Minibinder designs against bacterial glucose 1-dehydrogenase [NAD(P)(+)]

Target sequence: MRRLSGKVALITGAGNGLGAATAKLLAEEGAKVIATDIAYESVEKIVEEINKLSKESAIALKHDVSSKKEWLTVVEEGVKTFGPITVLVNNAGILATTKYDQLTYEKWQKAMDINAWGQFVGMQTVIPHMKEAGVGSIINVASIAAVNSSGGLTAYTASKGAVDAMSRAAAVELGEFNIRVNAVVPGTIQTQMLEEAFPTKEIKEASIASQPLKRMGRPIDVAHLVAYLASDESYFTSGTSQLIDGALNVDASSSAAKLT

Starting binder: MDKETKEEMSRLVAAIVTDPENKEKYIKELKSVMKENPEDALRAVFLLIAGIPFPQILMNAFFDFADENGLPSDIEFRYYY

In silico complex, binder last:
């Protein structure tokens, strides 16, 4: 498929997991990809894989998304290489747990700085280039934890709730510039990190048992939604919060079973 | 941690969710398995919990085990997605 031909996509957290799957898929569909990660060696490897299959389609850059200075640097370098950025995928983030009564300001702020501020600064930094191009699509990766959470996830949930909420505000404000903004809200996704860390057979069975769609979500499943939102096929899609969770969040009986 | 221990922990973590009538038994067995290598086991159990994800009974057991053994329970993952 080549529905992203002519698109220039910056993807954060592209060194592994969903970010890596998204970088590969968007390049396969014709995009030029600016792949960024704080772990440069990981994203460099992903870009090497992309460029073997689609010559000169990607570059790899080191990127701490909480740093405005590093945002300016990676955007400048990306624009220099591929021209104006027309797609932003805000995927970089951390999951963090702390008991409610032990959550400090510093731990709270770290989650907010990386997961929420980093996405906002990313939007702020790419918008001039999208205006220059006359088109833009911003995809912000939130989490089901923003709408269906667990104990110990207060800072993470708050940060992903902020992502979901600020995506709506950005969509309204930037619409006049032909810039669309959407949040993607994944449920449980079987990443390589989980597969390599532990045998997951029993965990997959446990996860599937509570989920109406009886299969694990894969990074590629979410990447296909991101590709649709990056493409002109989603021309009228803006300001949405796109659940992709196998119907878990809309199943009242499943939520009750989890609580017991 | 050896493969056999990882498999037993995976089974016990999943059983707490899928066979909740016996959850107290499985929690006790899980904590017993975890005591041999408490620091490594705590992190491993967290990864298993993240795959389900995060049922409250398992999060409670995770925090309880950390407290009982004087271990830090705040864990960060970069590539959860």

All structures and binding outcomes below were computed, and none was measured experimentally.

1. The Thr18→Val variant of the binder kept about the same predicted affinity. Both side chains rested against target Ala206 from helix 1, suggesting that the threonine hydroxyl added little there. The starting binder remained the parent sequence.

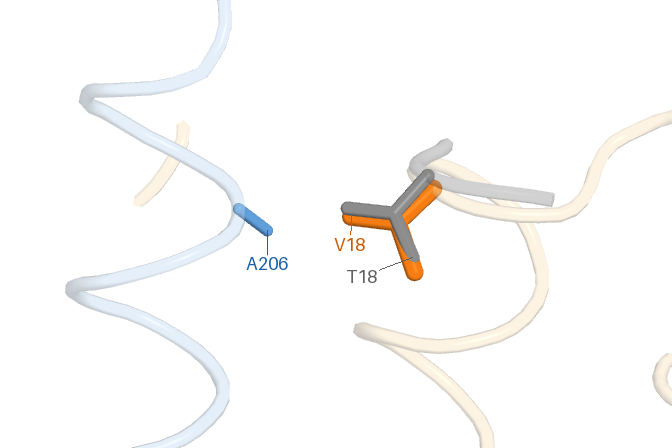
Thr18→Val beside target Ala206, with the old side chain gray, the new one orange and the target blue. Dashes in these pictures mark polar contacts in a single prediction; a bond that most other predictions lack is treated as absent in the text.

2. Following Phe54→Tyr + Tyr80→Glu, the binder was predicted to bind more weakly. Binder loop residue Phe54 had contacted target Leu95 and Leu153, with a backbone hydrogen bond to Ser150; tyrosine met Leu248 instead. In the binder's tail, Glu80 gave up target Leu95 for hydrogen bonds to Ile94 and Tyr156 and a salt bridge with Lys160. Lost hydrophobic contact may have outweighed these polar gains. Neither change was kept.

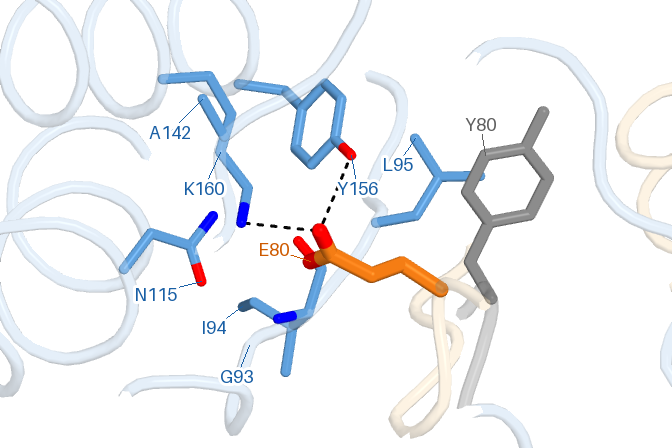
Tyr80→Glu among target Leu95, Tyr156 and Lys160.

3. Asp74→Ala + Arg78→Lys on the binder: predicted binding fell relative to the parent sequence. Alanine could not keep the salt bridge with target Lys107, and Lys78, on the binder's strand, lost arginine's contact with target Ile38. Either loss could have been responsible, and both changes were dropped.

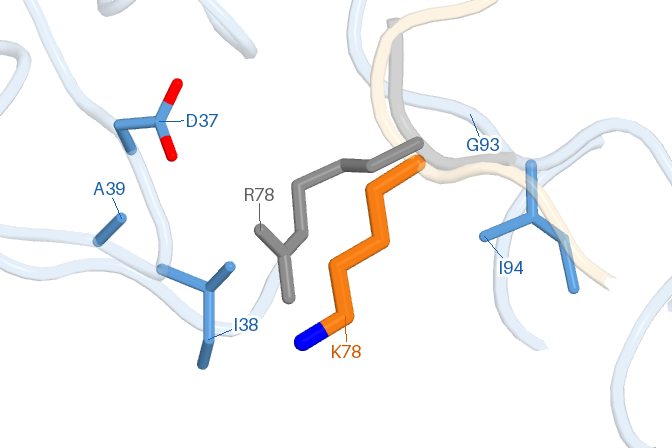
Arg78→Lys near target Ile38, Gly93 and Ile94.

4. The Ile52→Val + Pro53→Ser variant gained predicted affinity. At the end of binder helix 3, Val52 lay against target Ile203, Ala206 and Ser207, though the backbone hydrogen bond to Ser207 disappeared. Binder Ser53 hydrogen-bonded to target Thr188, which proline had only touched. A smaller side chain or a more flexible loop may have eased the fit. This design became the parent sequence.

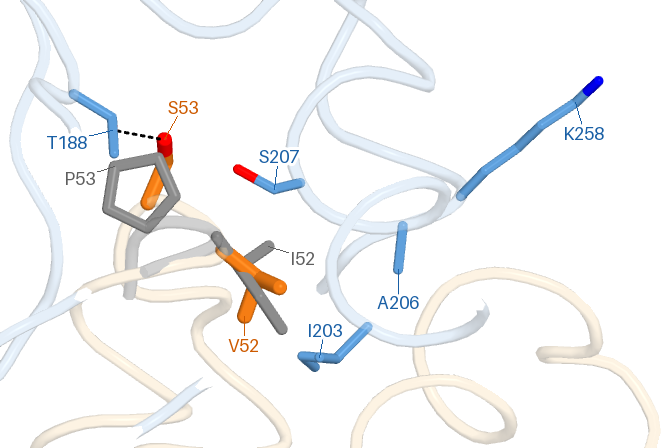
Ile52→Val + Pro53→Ser with target Thr188, Ile203, Ala206 and Ser207.

5. Following Val17→Leu + Arg78→His, modelled binding was weaker. In binder helix 1, leucine met target Ala206 just as valine had, while binder His78 traded target Ile38 for Ile94. As in design 3, replacing arginine accompanied a decline, hinting that its reach mattered, although neither design isolated it. The parent sequence stood.

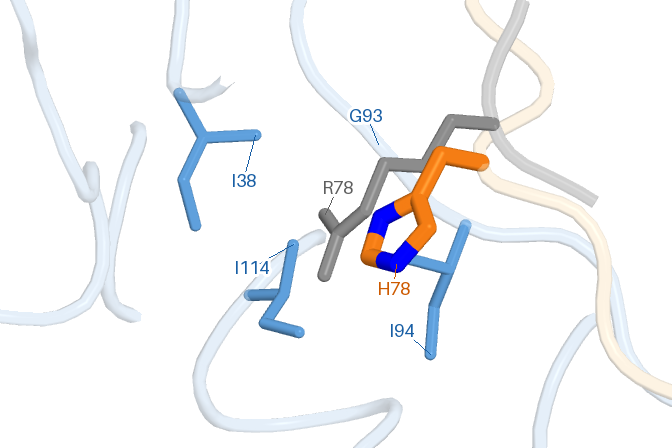
Arg78→His near target Ile38 and Ile94.

6. Ser53→Gly on the binder: predicted binding stayed roughly level with the parent sequence. Glycine only brushed target Ser150 and Thr188, so serine's hydrogen bond appeared dispensable. The gain in design 4 more plausibly came from valine or from removing proline. Serine was retained.

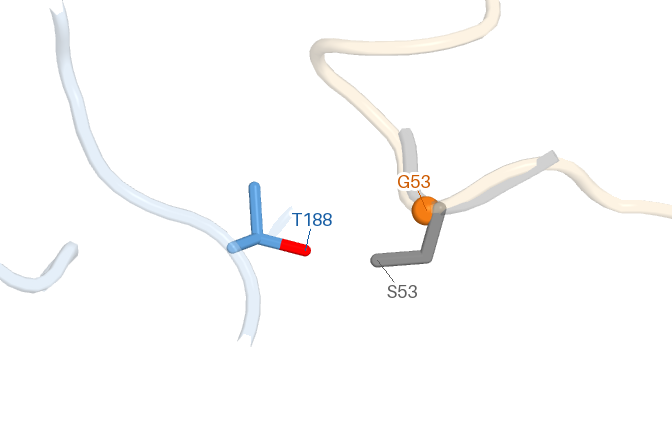
Ser53→Gly beside target Thr188.

7. The Pro55→Lys + Tyr81→His variant lost predicted affinity. Lysine gave up the binder loop's contact with target Leu259. The binder's terminal Tyr81 had nestled among target Leu18, Ser143, Pro186 and Ile189, hydrogen-bonding to Ser143 and nearby backbone. The smaller histidine made only glancing contacts, probably leaving this pocket underfilled. Both changes were discarded.

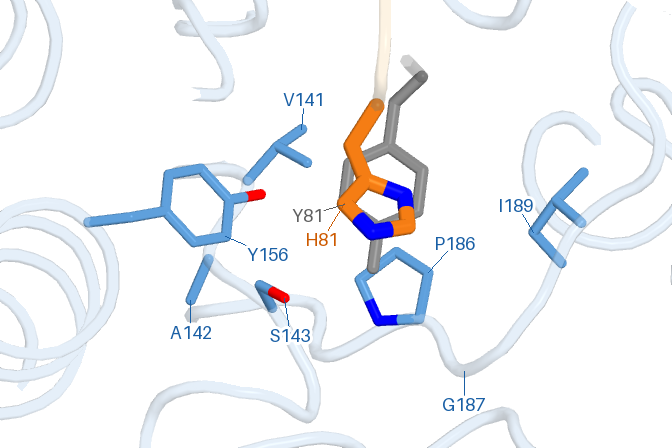
Tyr81→His among target Ser143, Pro186, Gly187 and Ile189.

8. Following Phe62→Ala + Tyr79→Glu, the binder was predicted to bind more strongly. Phe62, in binder helix 4, had only grazed target Thr97, and alanine made no lasting contact. Binder Tyr79 had sat by target Asn16 and Asp37. Glutamate instead lay against target Ile94, paired backbones with Gly93, hydrogen-bonded to Tyr156 and formed a salt bridge with Lys160. Reseating the tail may have helped, but the changes were not tested separately. Both entered the parent sequence.

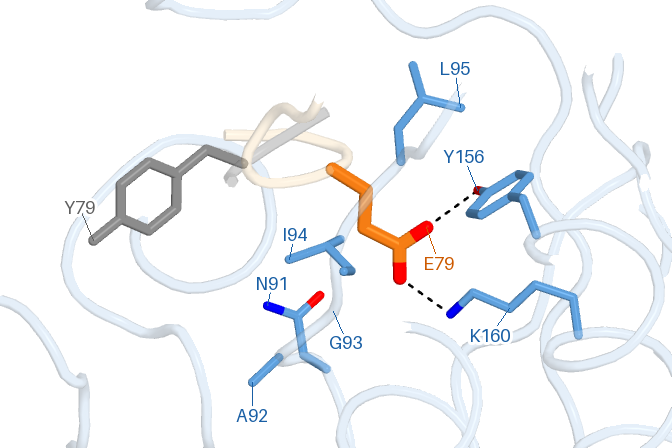
Tyr79→Glu with target Gly93, Ile94, Tyr156 and Lys160.

9. Phe46→Leu + Phe77→Asp on the binder: predicted binding dropped far below that of the parent sequence. Leucine in helix 3 scarcely reached target Thr97, where phenylalanine had rested. On the binder's strand, Asp77 kept the backbone pairing with target Leu95 but lost the ring's contacts with Leu95 and Met193. Removing both rings and placing a charge by nonpolar side chains probably explained the decline. The design was set aside.

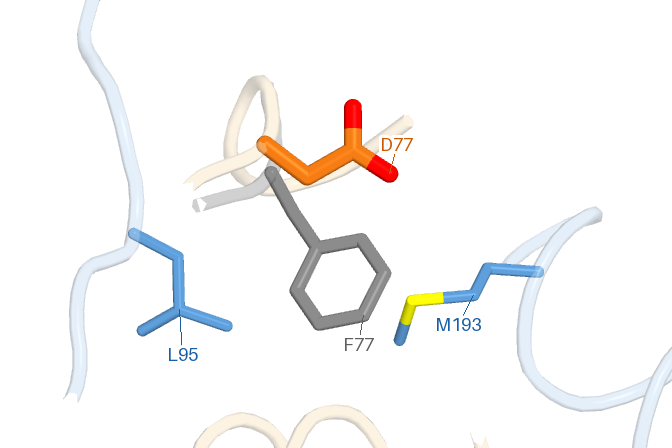
Phe77→Asp beside target Leu95 and Met193.

10. The Ala44→Val + Phe63→Tyr variant lost computed affinity. Despite being larger, valine in binder helix 3 lost alanine's contact with target Phe198. In helix 4, binder Phe63 had covered target Thr98, Lys99 and Gly152, whereas tyrosine kept only Lys99. Either site may have lacked room for extra atoms. Neither change was carried forward.

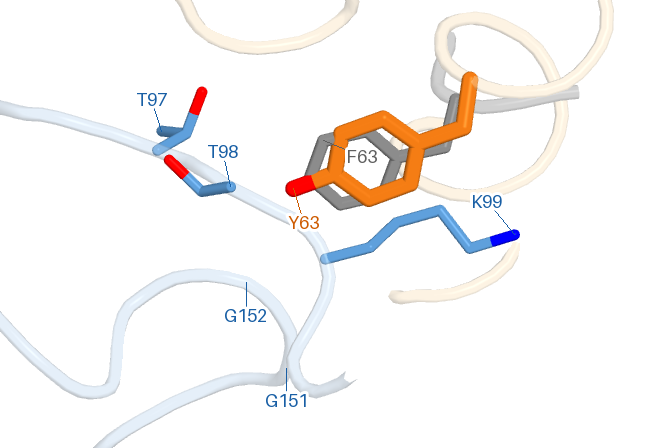
Phe63→Tyr near target Thr98, Lys99 and Gly152.

11. Following Glu79→Asn, the binder was predicted to bind about as strongly as before. Asparagine lost target Tyr156 and Lys160 but preserved the Gly93 backbone pairing and added hydrogen bonds to Asp37 and Gly93. Binder Tyr80 moved from target Leu18 and Val141 to Leu95 and Thr191. The salt bridge thus seemed replaceable by other polar contacts. Glutamate stayed in the parent sequence.

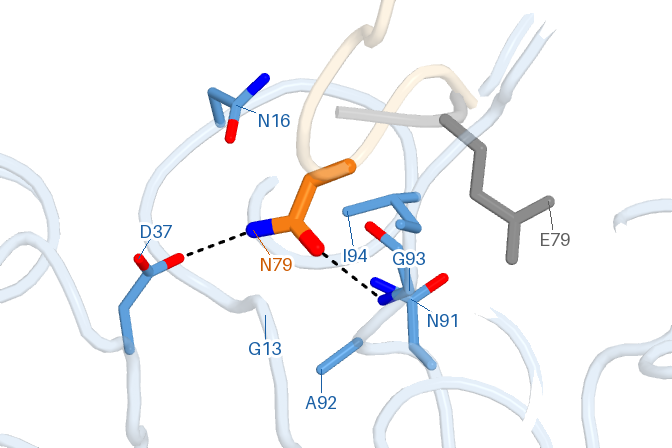
Glu79→Asn near target Asp37 and Gly93.

12. Gly51→Leu on the binder: predicted binding rose over the parent sequence. Glycine in helix 3 had offered only a backbone hydrogen bond to target Ser207. Leucine kept that bond and reached target Leu194, Phe198 and Ile203, probably filling vacant space on this hydrophobic surface. The change was adopted.

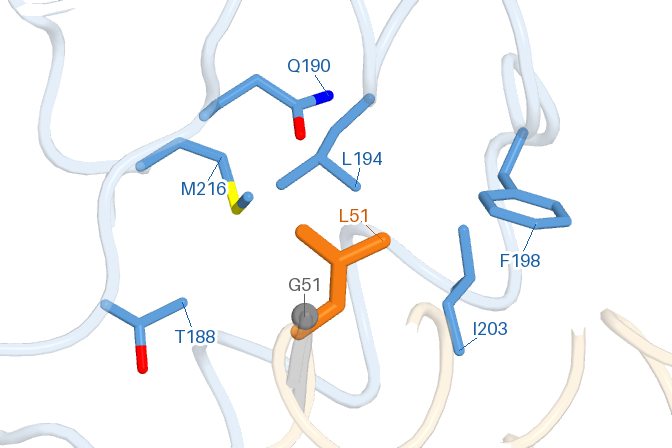
Gly51→Leu among target Leu194, Phe198 and Ile203.

13. The Leu48→Tyr + Leu51→Met variant showed a large loss of predicted affinity. Tyrosine retained target Phe198 and Ile203 and added a hydrogen bond to Ser207, but methionine touched only Leu194. Neighbouring binder Leu47 also lost target Leu194 and Phe198. The bulkier ring, the unbranched methionine or both may have disturbed the seating of helix 3. The leucines were retained.

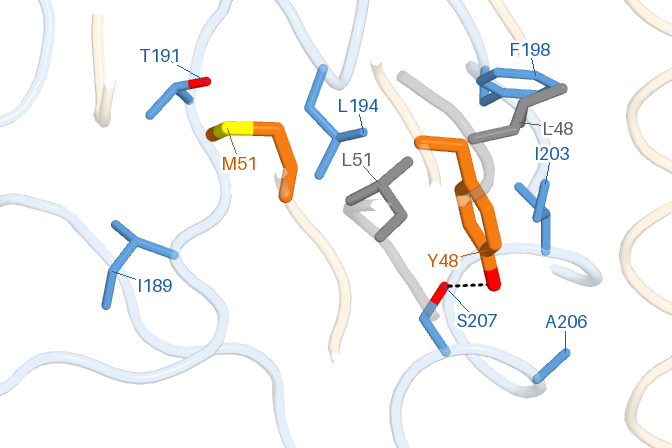
Leu48→Tyr + Leu51→Met near target Leu194, Phe198, Ile203 and Ser207, with the old binder overlaid on the new pose.

14. Following Val52→Leu + Tyr81→Ser, the binder was expected to bind more weakly. Leucine added contacts with target Ile203 and Ser207, but binder Leu51 lost target Phe198. Binder Tyr81 had by now settled against target Gly15, Asn16 and Asp37, hydrogen-bonding to Gly17 and Asp37; serine only skimmed the surface. Crowding in helix 3 or a looser tail could have accounted for the result. The parent sequence was unchanged.

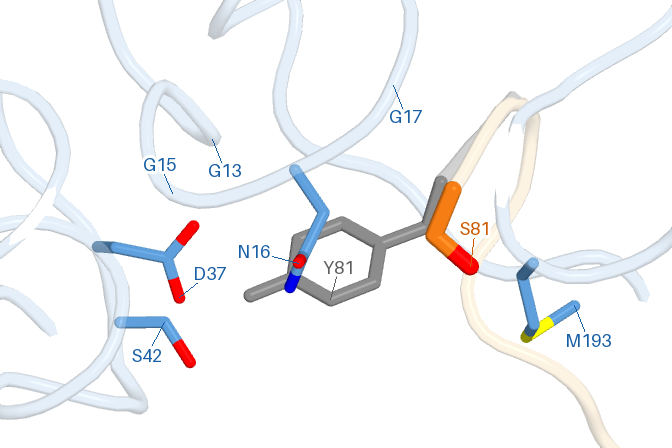
Tyr81→Ser with target Gly15, Asn16, Gly17 and Asp37.

The best overall was design 12, carrying Gly51→Leu + Ile52→Val + Pro53→Ser + Phe62→Ala + Tyr79→Glu. Its predicted binding was far better than the starting binder's, and its interface was modelled with confidence.

Final binder: MDKETKEEMSRLVAAIVTDPENKEKYIKELKSVMKENPEDALRAVFLLIALVSFPQILMNAAFDFADENGLPSDIEFREYY

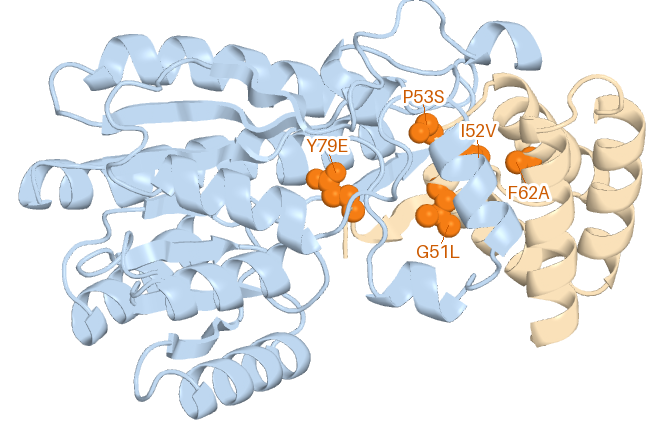
The final complex, with the target pale blue, the binder pale orange and side chains that differ from the start as orange spheres.

The predictions favored closely fitted aliphatic side chains on the target surface formed by Leu194, Phe198, Ile203 and Ala206. Binder Leu47, Leu48, Leu51 and Val52 supplied these, and Leu51 was the only gain isolated to one change. Phenylalanines at binder positions 46, 54, 63 and 77 were favored around target Leu95 to Lys99, where the binder's strand also paired with the target backbone. Binder Asp67, Asp74, Glu76 and Arg78 matched the opposite charges of target Lys99, Lys107, Lys110 and Asp37, respectively.

In the binder's tail, the predictions favored glutamate or asparagine at 79 and tyrosines at 80 and 81, with Tyr80 ending in the pocket first held by Tyr81. Serine or glycine suited binder position 53. Judging from paired changes, the things to avoid were replacing the contacting aromatic residues, shortening Arg78, and adding bulk at binder positions 44, 48 or 52, even when new hydrogen bonds appeared.